The target is a bacterial protein of the SatD family.

Target sequence: MAQHYIVMADIVRSSVYDGDLLMPEFKKVVEECNQAYREKLLSPFTITLGDEFQGVADSLRSAVEAILFLEDRLLTVHPVFSLRYVLVYGAIDTPVNPEIAYGMAGHGLTAAREILAKKRRGRLRFQLNLPDHPYSQELQMLFRLLELLAGHWKQKDYVLIKELLANSSDMAVAALFEKTASQIWKRRKTLQIEEFTSVKELLIRTVDYCERDRHA

Starting minibinder sequence: MSKKEKLIKIIEKKIKKIMANLLEILLNDSGIDGEDFEKFLKIFEKVFYKLLKSEYKDDLDDDDDDD

All structures and effects described here come from computational predictions, and none has been measured.

## Candidate 1: position 51

The mutation is L to I at position 51, in the binder's second helix, where leucine rests against the target's M141 and L145. It is expected to reduce affinity sharply. The model cannot place the variant with confidence. Isoleucine is just as hydrophobic but branches closer to the backbone, so shape may matter here.

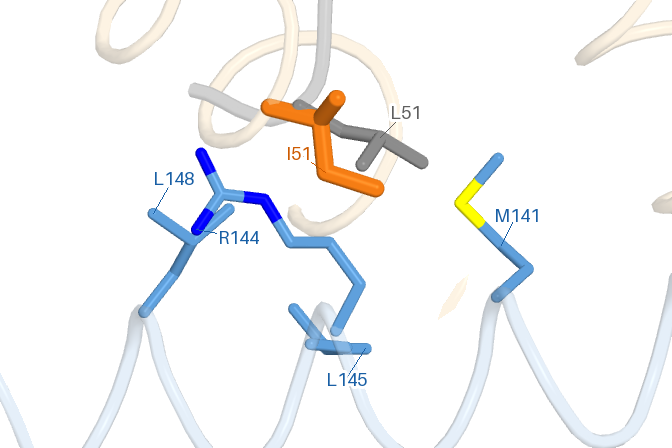
L to I at position 51 near target M141, R144, L145 and L148, with the old side chain gray, the new one orange and target residues blue. Here and below, any dashes link polar atoms that lie close in one sampled model; the text counts only contacts that most of the models share.

## Candidate 2: position 51

This candidate makes L to F at position 51, replacing the same leucine against target M141 and L145. It is a much poorer predicted binder. The ring keeps both partners and adds target R144, while binder V47 reaches target L149. These contacts do not explain the loss, though both substitutions suggest a preference for leucine's shape.

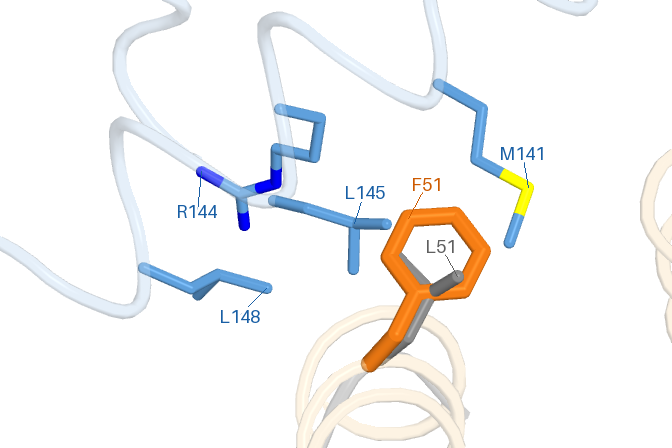
L to F at position 51, with target M141, R144, L145 and L148.

## Candidate 3: position 26

In the binder's first helix, L to F at position 26 replaces a side chain touching target L202. The candidate is far less likely to bind, by the model. No reliable arrangement emerges, perhaps because a rigid ring needs more room than leucine.

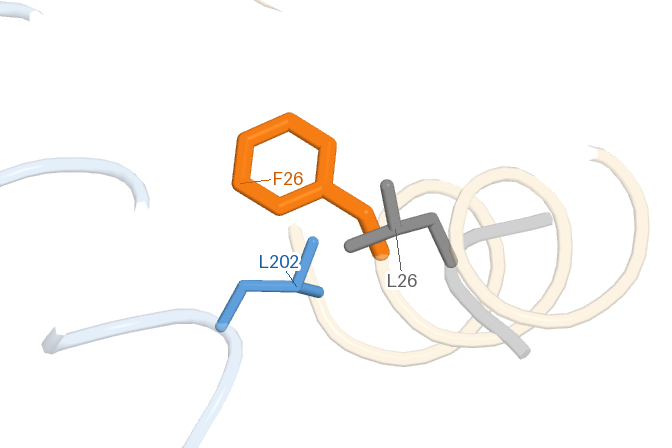
L to F at position 26, with target L202.

## Candidate 4: position 18

The mutation I to Y at position 18 alters a first-helix residue lying against target Q137, E138 and M141. It is expected to enhance affinity, and the candidate becomes the incumbent, the best design so far and the basis for further mutations. Tyrosine touches the same residues. Its broad ring and polar tip may better suit this partly polar, partly hydrophobic patch.

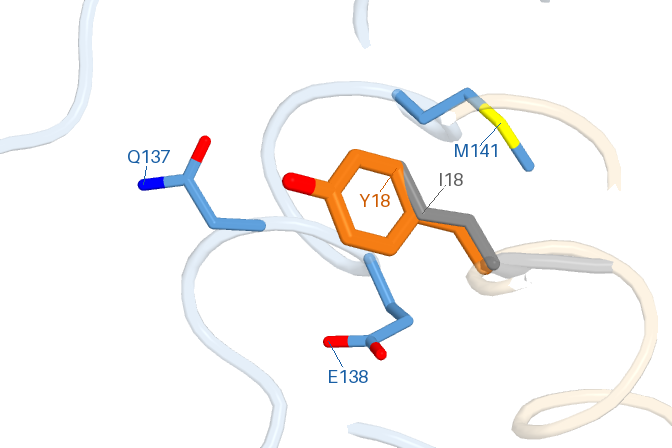
I to Y at position 18, with target Q137, E138 and M141.

## Candidate 5: positions 22 and 55

This candidate combines L to H at position 22 with E to G at position 55. Binder L22 nestles among target E138, L142, L202 and T206, while E55 only grazes target R144. The pair is predicted to be severely damaging, leaving the binding mode uncertain. Histidine brings polarity to a largely hydrophobic site and glycine can destabilize a helix, so either could be responsible.

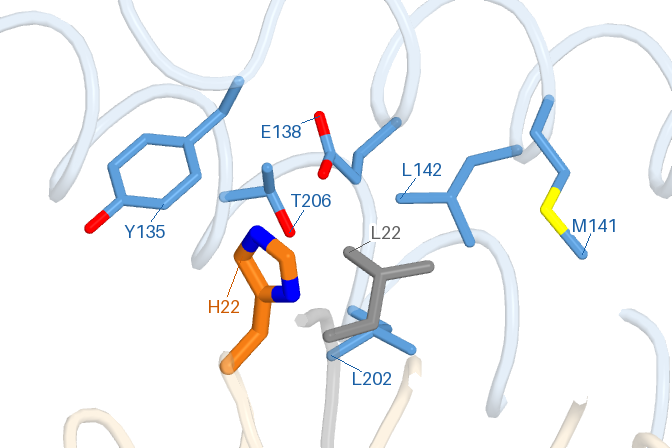
L to H at position 22, with target Y135, E138, M141, L142, L202 and T206.

## Candidate 6: positions 39 and 46

The mutations are K to G at position 39 and K to V at position 46. These second-helix lysines form salt bridges with target E201 and E195, respectively. The result is a far poorer predicted binder than the incumbent, with no dependable placement. Removing both positive charges probably weakens attraction to this acidic stretch.

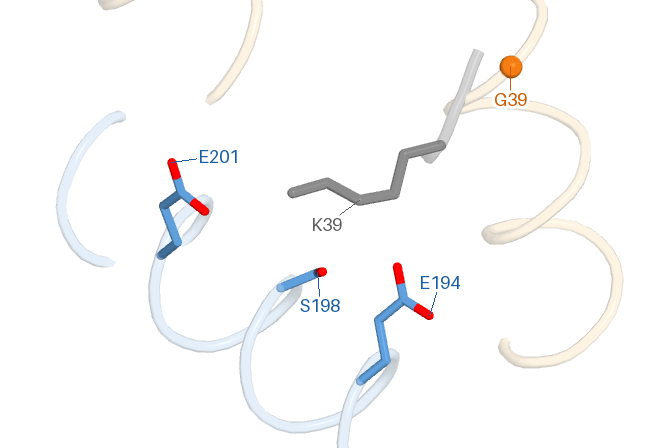
K to G at position 39, overlaid on the earlier pose, with target E194, S198 and E201.

## Candidate 7: positions 39 and 58

Here K to S at position 39 accompanies D to T at position 58. The lysine pairs with target E201, and the aspartate brushes target R121, G122, L124 and R144. Together they are expected to reduce affinity greatly, and the model finds no convincing complex. Each removes a charge complementary to its surroundings, but their effects cannot be separated.

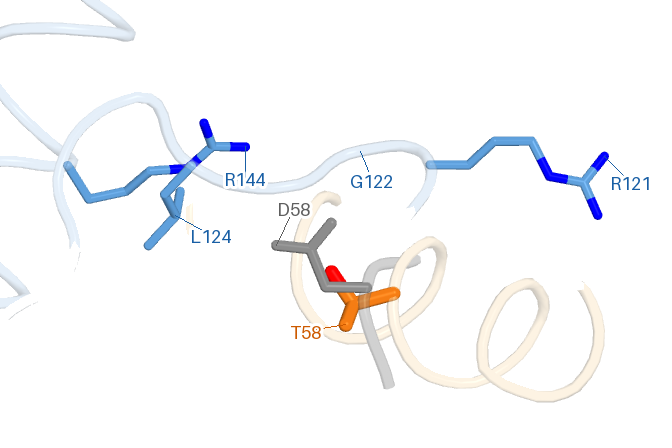
D to T at position 58, overlaid on the earlier pose, with target R121, G122, L124 and R144.

## Candidate 8: positions 18 and 65

This candidate carries Y to D at position 18 and D to E at position 65. Binder Y18 covers target Q137, E138 and M141, while D65 skims target K119 and R120. Binding is much less likely, by the model, and the pose is unresolved. Trading a ring for a negative charge beside target E138 seems the likelier cause, although neither mutation is tried alone.

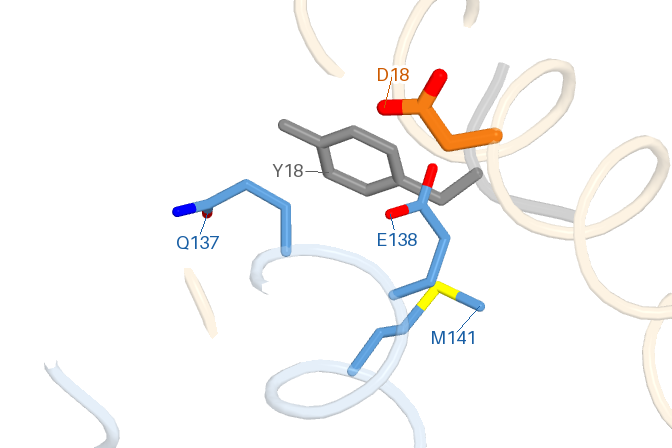
Y to D at position 18, overlaid on the earlier pose, with target Q137, E138 and M141.

## Candidate 9: positions 18 and 47

The mutations Y to G at position 18 and V to A at position 47 affect both binder helices. Tyrosine meets target Q137, E138 and M141, and valine meets target L145. The combination is predicted to be highly damaging. No clear docking geometry remains, plausibly because both mutations remove packing surface.

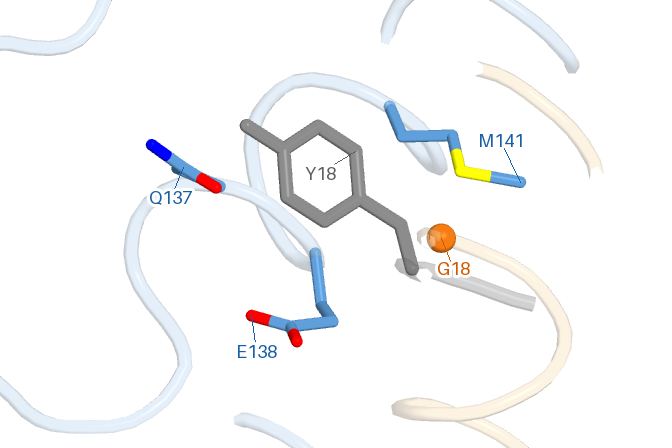
Y to G at position 18, with target Q137, E138 and M141.

## Candidate 10: positions 22 and 50

Next come L to K at position 22 and K to R at position 50. The leucine contacts target E138, L142, L202 and T206, while the lysine lies on target L148 and hydrogen bonds to H152. This is a much poorer predicted binder, and its orientation is uncertain. Burying a charge among the target's leucines is probably costly, though the arginine may contribute.

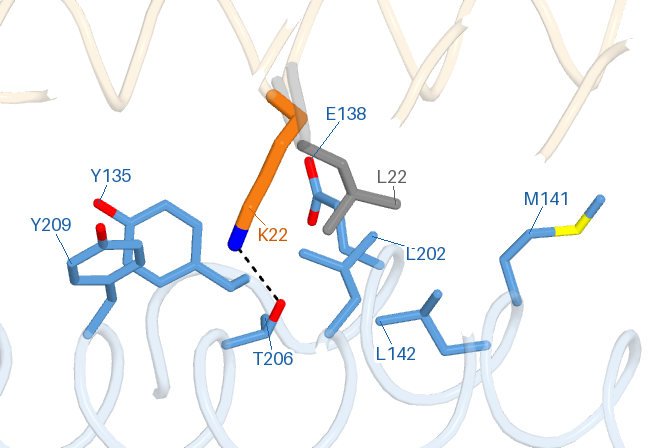
L to K at position 22, with target Y135, E138, M141, L142, L202, T206 and Y209.

## Candidate 11: positions 44 and 58

This candidate joins F to Y at position 44 with D to E at position 58. Binder F44 sits against target L202, and D58 lightly touches target R121, G122, L124 and R144. Affinity is expected to fall steeply, with no trustworthy pose. Both mutations look conservative, but a hydroxyl may be unwelcome in a hydrophobic contact, and glutamate shifts the charge outward.

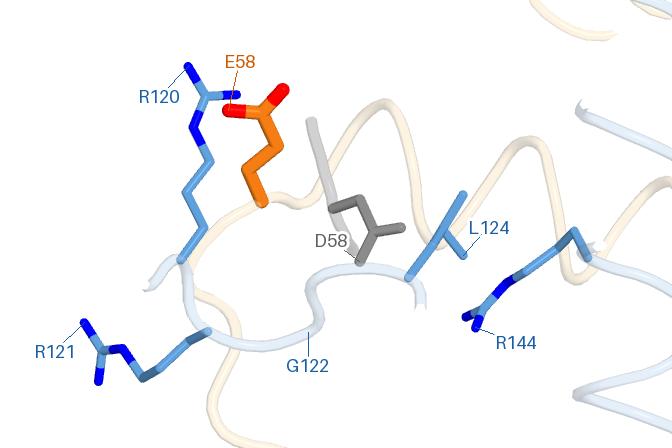
D to E at position 58, overlaid on the earlier pose, with target R120, R121, G122, L124 and R144.

## Candidate 12: positions 32 and 61

The mutations are I to V at position 32 and D to L at position 61. Binder I32, in the loop between the helices, leans on target R205, while D61 has no consistent partner. The pair is predicted to be advantageous, and both mutations enter the incumbent. Valine retains the R205 contact and leucine just reaches target R123. These small differences do not explain the gain.

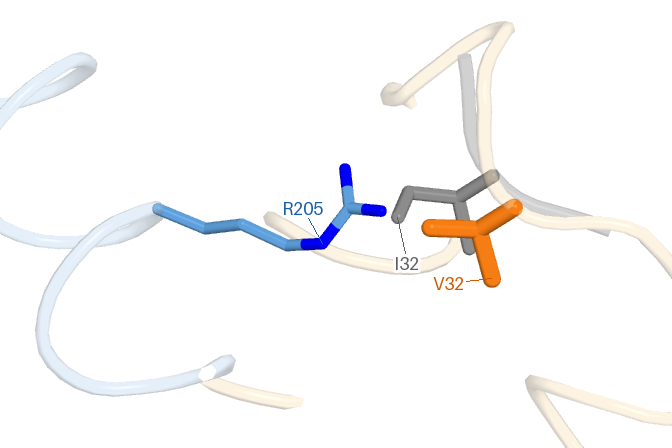
I to V at position 32, with target R205.

## Candidate 13: positions 22 and 50

Here L to I at position 22 comes with K to M at position 50. Binder L22 contacts target E138, L142, L202 and T206, and K50 rests on target L148. The candidate is a better predicted binder and becomes the incumbent.

Isoleucine keeps only E138 and L142, while methionine spans target L148 and L149. Binder M19 also picks up target M141, and I43 gains target E194 and S198. Keeping position 22 hydrophobic while matching an uncharged chain to the target's leucines may explain the gain, but neither mutation can be credited alone.

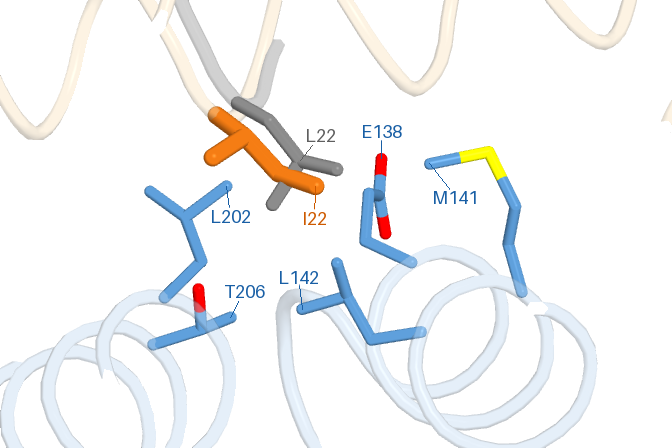
L to I at position 22, with target E138, M141, L142, L202 and T206.

## Candidate 14: positions 40 and 51

This candidate pairs F to Y at position 40 with L to I at position 51. Binder F40 lies across target S198, E201 and L202, and L51 meets target M141, R144 and L145. It is far less likely to bind, by the model, and cannot be positioned reliably. Isoleucine at 51 is already damaging alone in the starting design, so this says little about the tyrosine.

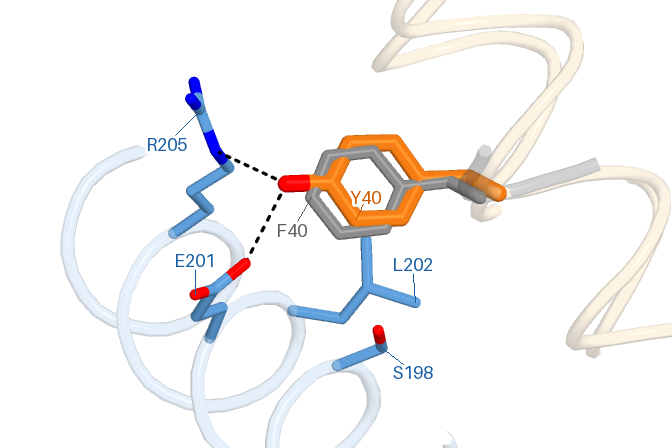
F to Y at position 40, with target S198, E201, L202 and R205.

## Candidate 15: position 47

The mutation V to L at position 47 enlarges a binder side chain that touches target L145 and E195. It is expected to reduce affinity substantially, and no well-defined complex results. Alanine here also fares badly, albeit alongside another mutation, so the space may suit valine's size closely.

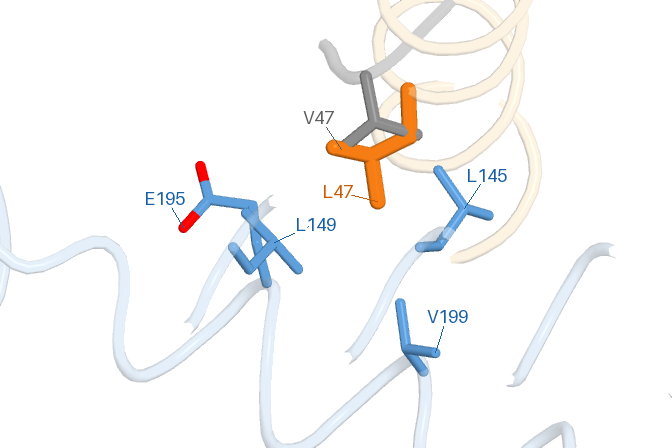
V to L at position 47, with target L145, L149, E195 and V199.

## Candidate 16: position 25

In the binder's first helix, I to H at position 25 replaces a residue resting on target Y135 and Y209. It is predicted to be tolerated, with essentially no change, so the incumbent keeps isoleucine. Histidine retains both contacts and hydrogen bonds to target Y135 and R212. Binder L26 and D29 also gain contacts with target Y209. The new bonds may merely offset the cost of taking polar groups out of water.

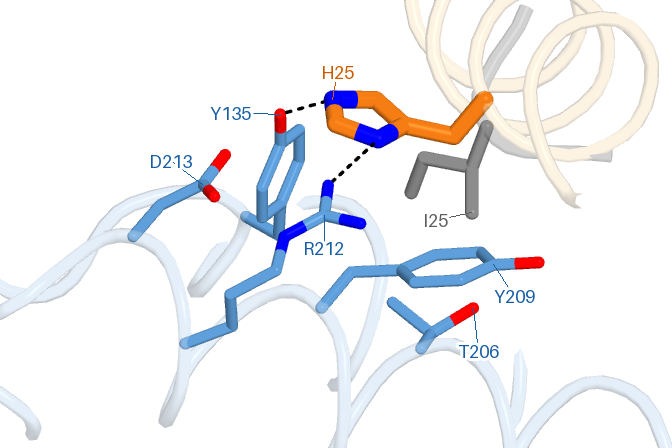
I to H at position 25, with target Y135, T206, Y209, R212 and D213.

## Candidate 17: position 22

The mutation is I to N at position 22, where the binder touches target E138 and L142. The candidate is a far poorer predicted binder, without a credible pose. This single change supports the inference, also suggested by histidine and lysine, that the site needs a hydrophobic side chain.

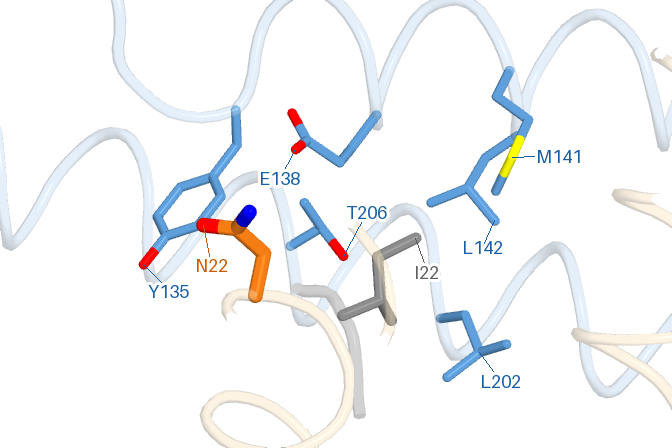
I to N at position 22, overlaid on the earlier pose, with target Y135, E138, M141, L142, L202 and T206.

## Candidate 18: position 55

The mutation E to L at position 55 replaces a glutamate that, in the incumbent, forms a salt bridge with target R144. It is predicted to be strongly damaging. Leucine finds no steady partner, while binder I43 loses target E194 and F44 loses target M141. The charge pair may help hold the second helix in position.

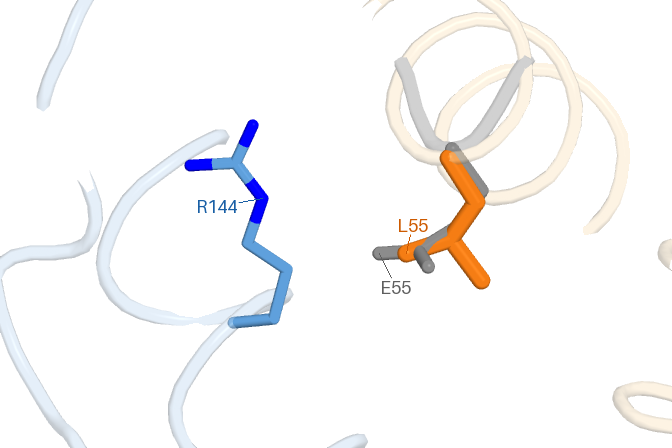
E to L at position 55, with target R144.

## What the target favors

The best design is candidate 13, a far better predicted binder than the start, with a confidently modelled interface. It carries Y18, I22, V32, M50 and L61.

Final sequence: MSKKEKLIKIIEKKIKKYMANILEILLNDSGVDGEDFEKFLKIFEKVFYMLLKSEYKDDLLDDDDDD

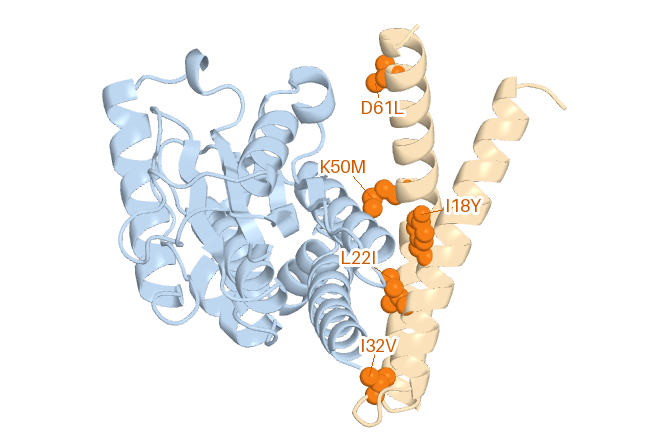
The final complex, with the target pale blue, the binder pale orange and side chains that differ from the start as orange spheres.

The predictions favor closely fitted hydrophobic side chains against the target's M141, L142, L145, L148, L149 and L202. On the binder, that means leucine at 26 and 51, valine at 47, phenylalanine retained at 40 and 44, and isoleucine at 22 together with methionine at 50. Tyrosine suits position 18, beside target Q137 and E138, while position 25 accepts isoleucine or histidine.

Around this core, the favored design matches charges. Binder K39 and K46 face target E201, E194 and E195, while binder D29 meets R205, E55 and D58 meet R144, and D62 meets R121. Of these, only E55 is tested alone.

The predictions argue against polar residues at 22, small or acidic ones at 18, and removing salt bridges. They also discourage enlarging or reshaping the side chains at 26, 47 and 51, even when the replacement stays hydrophobic.